Changing a minibinder one residue at a time

The target is a cupredoxin domain-containing protein from Microvirga, possibly just one domain of it.

Target sequence: MRTFTGRLTACLLATGIGGPTMAQTVSPGPSGAVTPVEIAAETINGDLRCRPPRARLPAEERLELRVVNSSERPVAFAAPKFFNASQIVESGGFTWDIAQDRFVVAPRSTVWVRLQSPVPGEYYYSCFEQGQIPTDSTSGFLIVVPAAR

Starting binder: MTPEEIVAELIRLDAIKRIQKILKKNPSYQGELFVVYYALRQLLTAAVKTESVEVIKQKYKEFLEEYVKPFE

Predicted starting complex, target first:
Amino acid sequence: MRTFTGRLTACLLATGIGGPTMAQTVSPGPSGAVTPVEIAAETINGDLRCRPPRARLPAEERLELRVVNSSERPVAFAAPKFFNASQIVESGGFTWDIAQDRFVVAPRSTVWVRLQSPVPGEYYYSCFEQGQIPTDSTSGFLIVVPAAR
Amino acid sequence: MTPEEIVAELIRLDAIKRIQKILKKNPSYQGELFVVYYALRQLLTAAVKTESVEVIKQKYKEFLEEYVKPFE
Repeated sequence: MRTFTGRLTACLLATGIGGPTMAQTVSPGPSGAVTPVEIAAETINGDLRCRPPRARLPAEERLELRVVNSSERPVAFAAPKFFNASQIVESGGFTWDIAQDRFVVAPRSTVWVRLQSPVPGEYYYSCFEQGQIPTDSTSGFLIVVPAAR
Repeated sequence: MTPEEIVAELIRLDAIKRIQKILKKNPSYQGELFVVYYALRQLLTAAVKTESVEVIKQKYKEFLEEYVKPFE
């Protein structure tokens, strides 16, 4: 198995005479921090609930969407308008039902999608027990707001 | 539906079929192919606004060669 890790090596030879060389910011290989945004699926009194029902996140920023299933039941998550409007970089941890355009989070598991968030807007998400029909109590919105100055 | 939108939908369905075949053999590619699929969706969304059917087909052919065929 090949891991995609930190092979980025940027080396600039500064040959300028008479001017300072601009410092180059070279990050270590990317396992670096991104802003996390979490949707949590939990069982409360036998009912699956996903929260928050209105998850706020900054627009046009690199972030990691996490869907955390703390229940004993498999959870389906779908946010096709959000993903279609985002620039997705990497993702994992899920079983993908591409035909229904949703992914499944195993019991007691977390999935993640690293992306640049879209322009401001409200983006519906559904989050429900796999095999069930989504309800208002299991769905919500990703509320993308302009980034603070 | 315009002819461009029809072609884009046929392309999307073809991509789903190809990705499903790959994932049947190699389920570990799900994360990578999720990225590829949404990259295609965005390409199609932009292309149907401005490009002809022939250009959309050519863009898909090139997309397949670069981003899908390596997993097949």

Every structure and binding outcome here is computed rather than measured.

Q: Does changing T to D at position 45 weaken or strengthen the binder's association with the target?

A: It is predicted to strengthen it. On the binder's second helix, T45 only grazes the target's N84, whereas D45 forms a hydrogen bond with it. A carboxylate is a good partner for an asparagine amide, which probably explains the gain. This mutant becomes the incumbent, the best design so far, and D45 is carried forward.

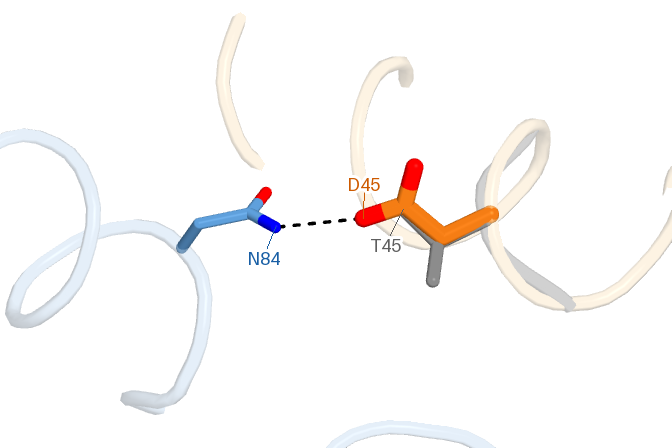
T to D at position 45 beside target N84, with the old side chain in gray overlaid on the new pose, the new one orange and the target blue. Throughout, dashed lines are the polar contacts of just the one model drawn; a bond that most other predictions lack is treated as absent in the text.

Q: What verdict would you give K to V at position 69?

A: Neutral; predicted binding is about flat. Neither side chain makes lasting contact with the target from this spot on the third helix, so the incumbent stays.

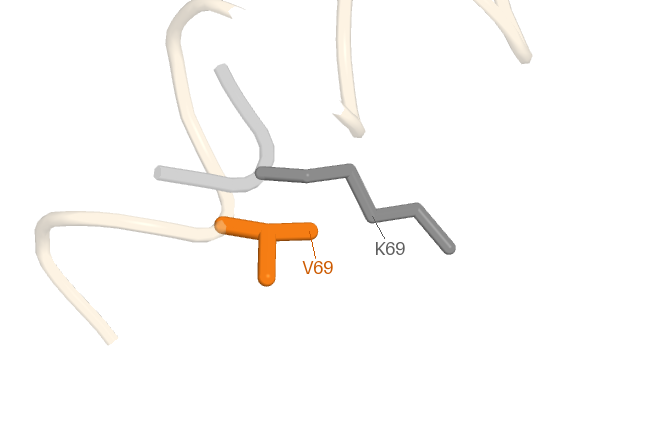
K to V at position 69, with no target residue near enough to draw.

Q: Does Q to N at position 42 raise, lower or preserve binding?

A: It preserves it, by prediction. Q42, on the second helix, hydrogen bonds to the backbone of target N84 and S86. The shorter amide keeps only the S86 bond, but the binder's R41 picks up a hydrogen bond and packing with N84, perhaps compensating. Q42 remains.

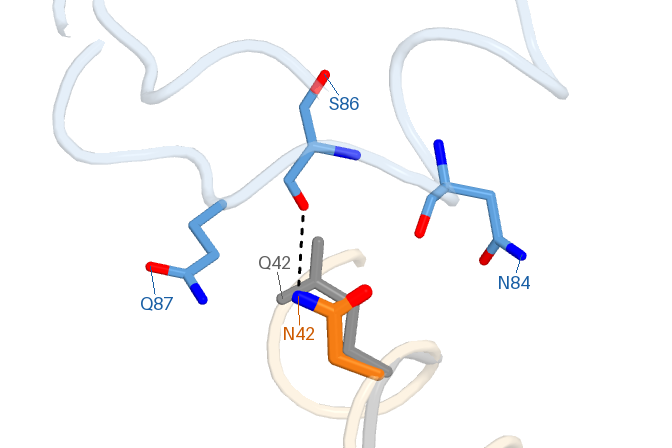
Q to N at position 42, overlaid on the new pose, with target N84, S86 and Q87.

Q: Is the mutant with Q to K at position 42 a better binder than the incumbent?

A: No, it is predicted to be poorer. K42 rests against target S86, without glutamine's hydrogen bonds or its contact with N84. A charge that finds no partner may be costly here.

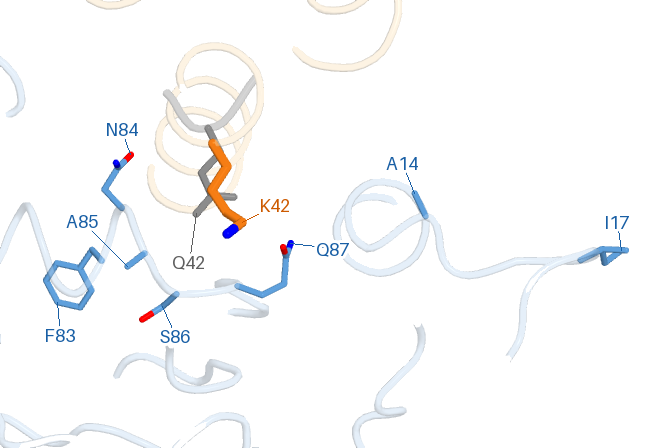
Q to K at position 42, with target residues including N84, S86 and Q87.

Q: What is the expected effect of Q to M at position 42?

A: Essentially no effect on binding is expected, and the incumbent stays. M42 lies against target Q87, while the binder's R41 again takes up N84. Methionine gives up both backbone hydrogen bonds, so their loss alone seems not to explain the lysine result.

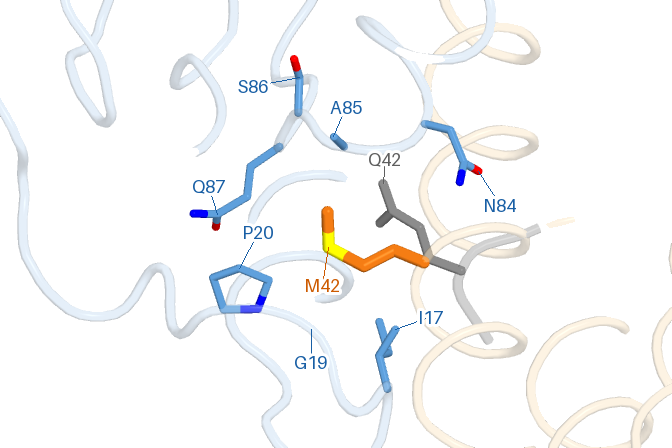
Q to M at position 42, with target residues including N84, S86 and Q87.

Q: Does Y to K at position 37 weaken or strengthen the association?

A: It weakens it greatly in the prediction. Y37, on the second helix, lies against target W96 and I98. With lysine, the binder cannot be placed reliably, so there are no new contacts to read. A flexible, charged chain is plausibly a poor substitute for a ring on this greasy patch.

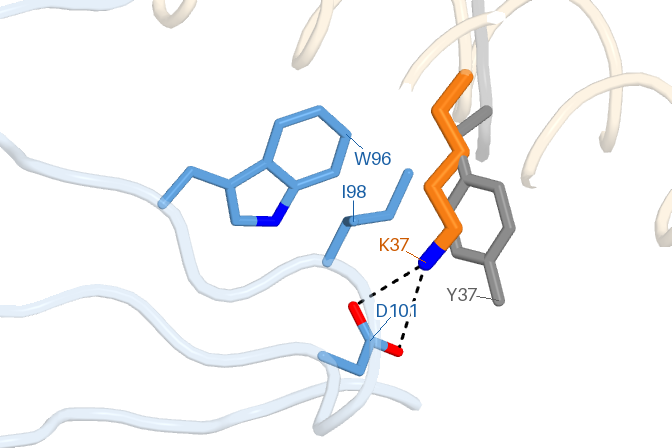
Y to K at position 37, with target W96, I98 and D101.

Q: How would you judge Y to R at position 37?

A: Very unfavourable; predicted binding drops sharply. Arginine can stack on tryptophan, yet again no trustworthy arrangement emerges. Both results suggest that target W96 and I98 prefer an uncharged ring to a positive charge here.

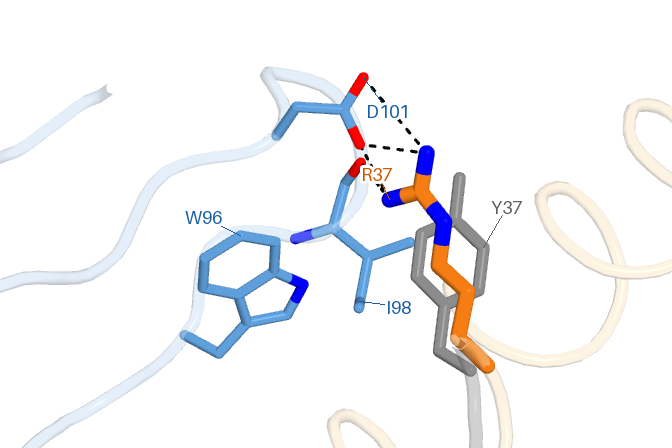
Y to R at position 37, with target W96, I98 and D101.

Q: Does F to Q at position 34 raise, lower or preserve binding?

A: It lowers predicted binding a great deal. From the second helix, F34 fills a hydrophobic pocket of target F83, I88, F94, W96, F103 and V113. Q34 hydrogen bonds to target S91 but loses F83, I88 and V113. The binder shifts, and its G31 loses a backbone hydrogen bond to S91. The new polar contact apparently cannot repay the lost packing.

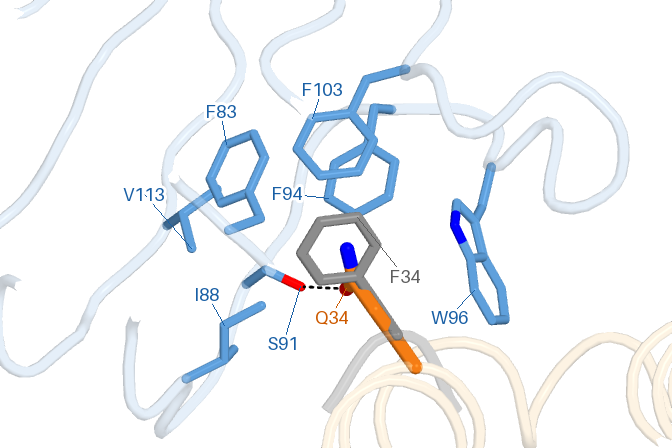
F to Q at position 34, with target F83, I88, S91, F94, W96, F103 and V113.

Q: Does F to L at position 34 give a better binder than the incumbent?

A: No, the prediction is a poorer one, though the drop is milder than with glutamine. L34 reaches only target W96 and F103. The binder's Q30 gains contacts with target F94 and W96, but the bond from binder G31 to target S91 disappears again. The pocket seems to need the size and shape of a ring as well as hydrophobicity.

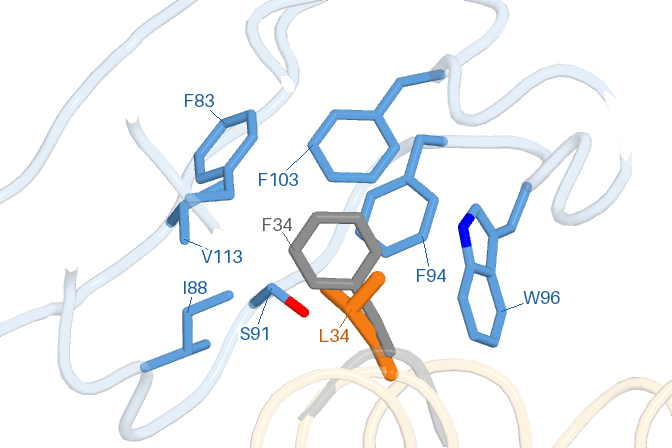
F to L at position 34, with target F83, I88, S91, F94, W96, F103 and V113.

Q: What should we expect from Q to E at position 42?

A: It is expected to diminish binding. Glutamate has glutamine's shape but cannot donate a hydrogen bond. The backbone bonds to target N84 and S86 vanish, the binder moves, and E42 merely brushes S86 and Q87. With N and M tolerated but K and E penalized, charge of either sign looks like the problem.

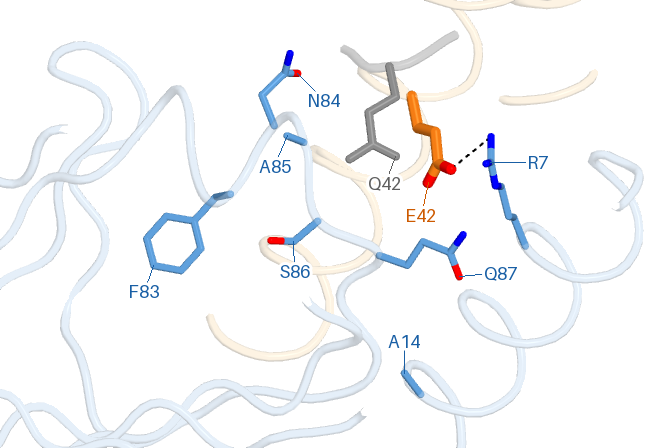
Q to E at position 42, with target residues including N84, S86 and Q87.

Q: Does V to H at position 35 weaken or strengthen the association?

A: It is computed to weaken it severely. V35, on the second helix, sits against I88 and E90 of a target strand. H35 keeps I88 and even hydrogen bonds to its backbone, but loses E90. A larger, polar ring may fit poorly where compact valine fits well, though the contacts hardly account for so large a drop.

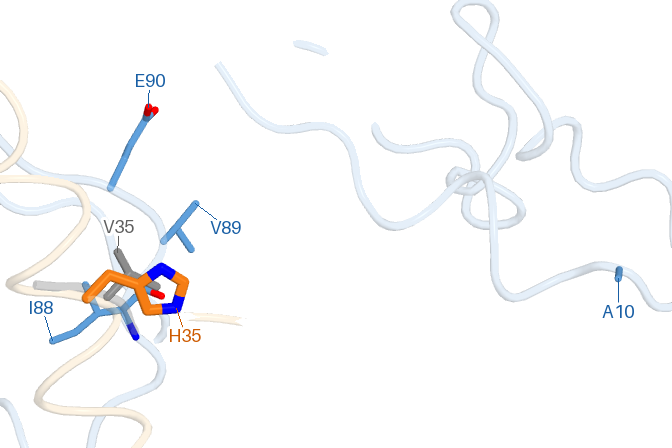
V to H at position 35, with target A10, I88, V89 and E90.

Q: What is your verdict on R to K at position 41?

A: Neutral; modelled binding hardly moves. Either side chain forms a salt bridge from the second helix to target D101, although with lysine the binder shifts and its Q30 meets target F94. The positive charge probably matters more than which residue supplies it. The incumbent keeps R41.

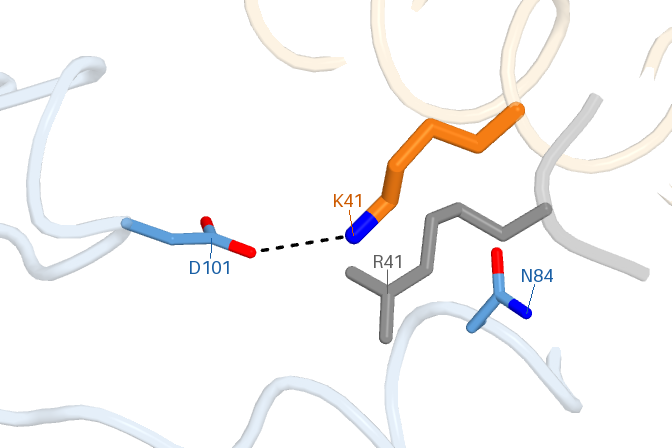
R to K at position 41, with target N84 and D101.

Q: Does I to K at position 19 raise, lower or preserve binding?

A: It lowers it in the model. I19, on the first helix, leans on target I98. K19 keeps that contact, adds W96 and hydrogen bonds to its backbone, while the binder's Q20 loses I98. More contacts need not help: bringing a charge against this hydrophobic patch may cost more than they return.

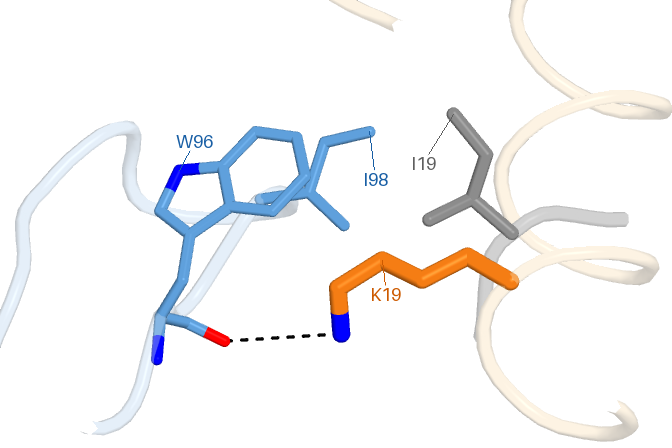
I to K at position 19, with target W96 and I98.

Q: Is the mutant with Y to T at position 38 better than the incumbent?

A: No, it is predicted to be a much poorer binder. Y38, on the second helix, both nestles against target F83, N84 and I88 and hydrogen bonds to D101. T38 retains only I88. Threonine also has a hydroxyl, but is presumably too short to do both jobs. A new contact between binder Y67 and target L8 does not rescue it.

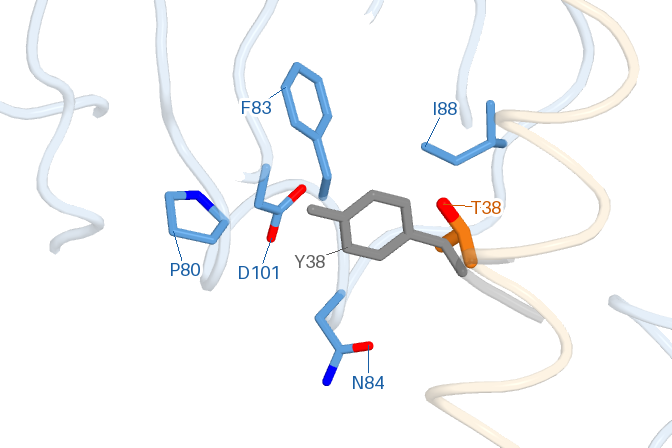
Y to T at position 38, with target P80, F83, N84, I88 and D101.

Q: What effect do you expect from A to V at position 39?

A: No real effect on binding is expected. Although position 39 is on the second helix, neither residue engages the target consistently. The binder shifts and its Q30 touches target F94, without clear benefit, so A39 stays.

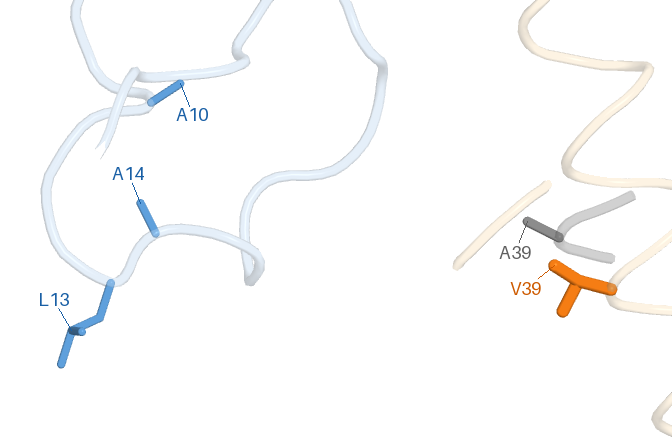
A to V at position 39, with target A10, L13 and A14.

Q: Does I to K at position 16 weaken or strengthen the association?

A: It weakens predicted binding sharply. Both residues touch target I98 from the first helix, so the contacts do not explain the fall. One possibility is that a charge sits badly beside I98; another is that isoleucine helps hold the binder's own helices together.

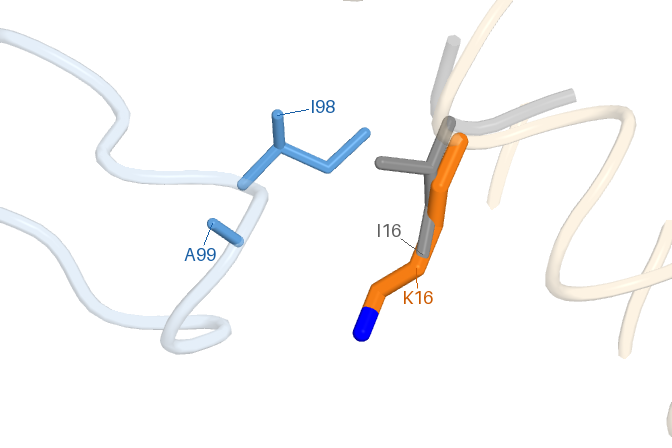
I to K at position 16, with target I98 and A99.

Q: What verdict would you give I to P at position 19?

A: Favourable; predicted binding goes up, and this mutant becomes the incumbent. P19 still touches target I98, but the binder settles differently. Its I16 gains target A99, its Q30 gains F94 and its L33 gains W96, while its Y37 lets go of I98. Proline often disrupts helices, but here it may reshape the first helix usefully while, unlike lysine, keeping the contact nonpolar.

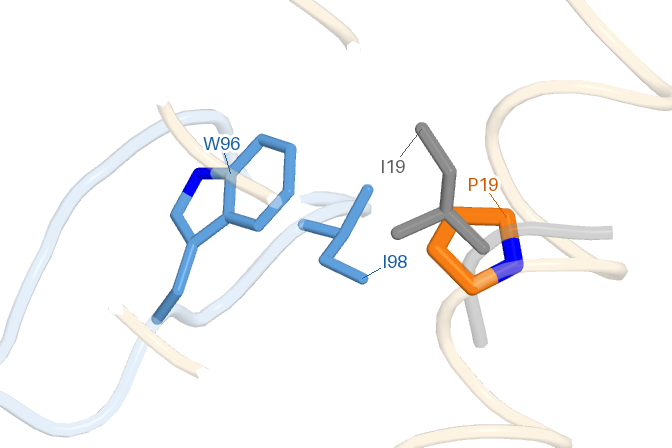
I to P at position 19, with target W96 and I98.

The best design overall carries T to D at position 45 and I to P at position 19. It is predicted to bind far better than the start, with a confidently modelled interface.

Final binder: MTPEEIVAELIRLDAIKRPQKILKKNPSYQGELFVVYYALRQLLDAAVKTESVEVIKQKYKEFLEEYVKPFE

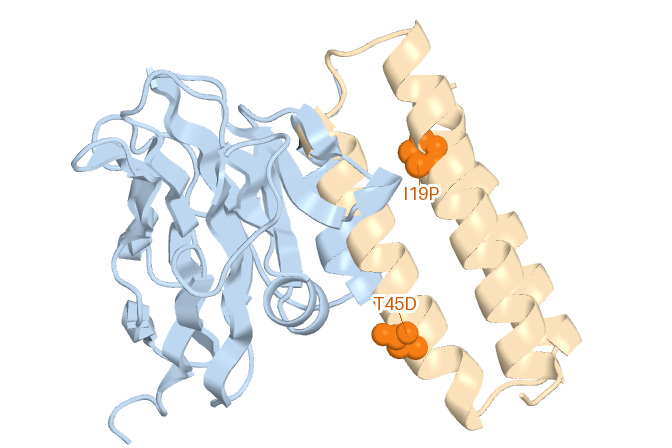
The final complex, with the target pale blue, the binder pale orange and the changed side chains as orange spheres.

What, then, does this target want? The predictions favour a hydrophobic core supplied by the binder's second helix: F34 in the aromatic-rich pocket, Y37 against target W96, compact V35 on the strand at target I88 to E90, and Y38 joining packing to a hydrogen bond with target D101. On the first helix, they favour nonpolar residues facing target I98, namely I16 and P19. The binder's F63 and Y67 also meet the target helix bearing L8 and L12, though neither was varied.

Around that core, the predictions favour aspartate at binder position 45 for target N84 and an uncharged residue at 42, and they accept either R or K at 41 for target D101. They argue against shrinking the rings at binder positions 34 and 38, histidine at 35, positive charge at 16, 19 or 37, and either charge at 42.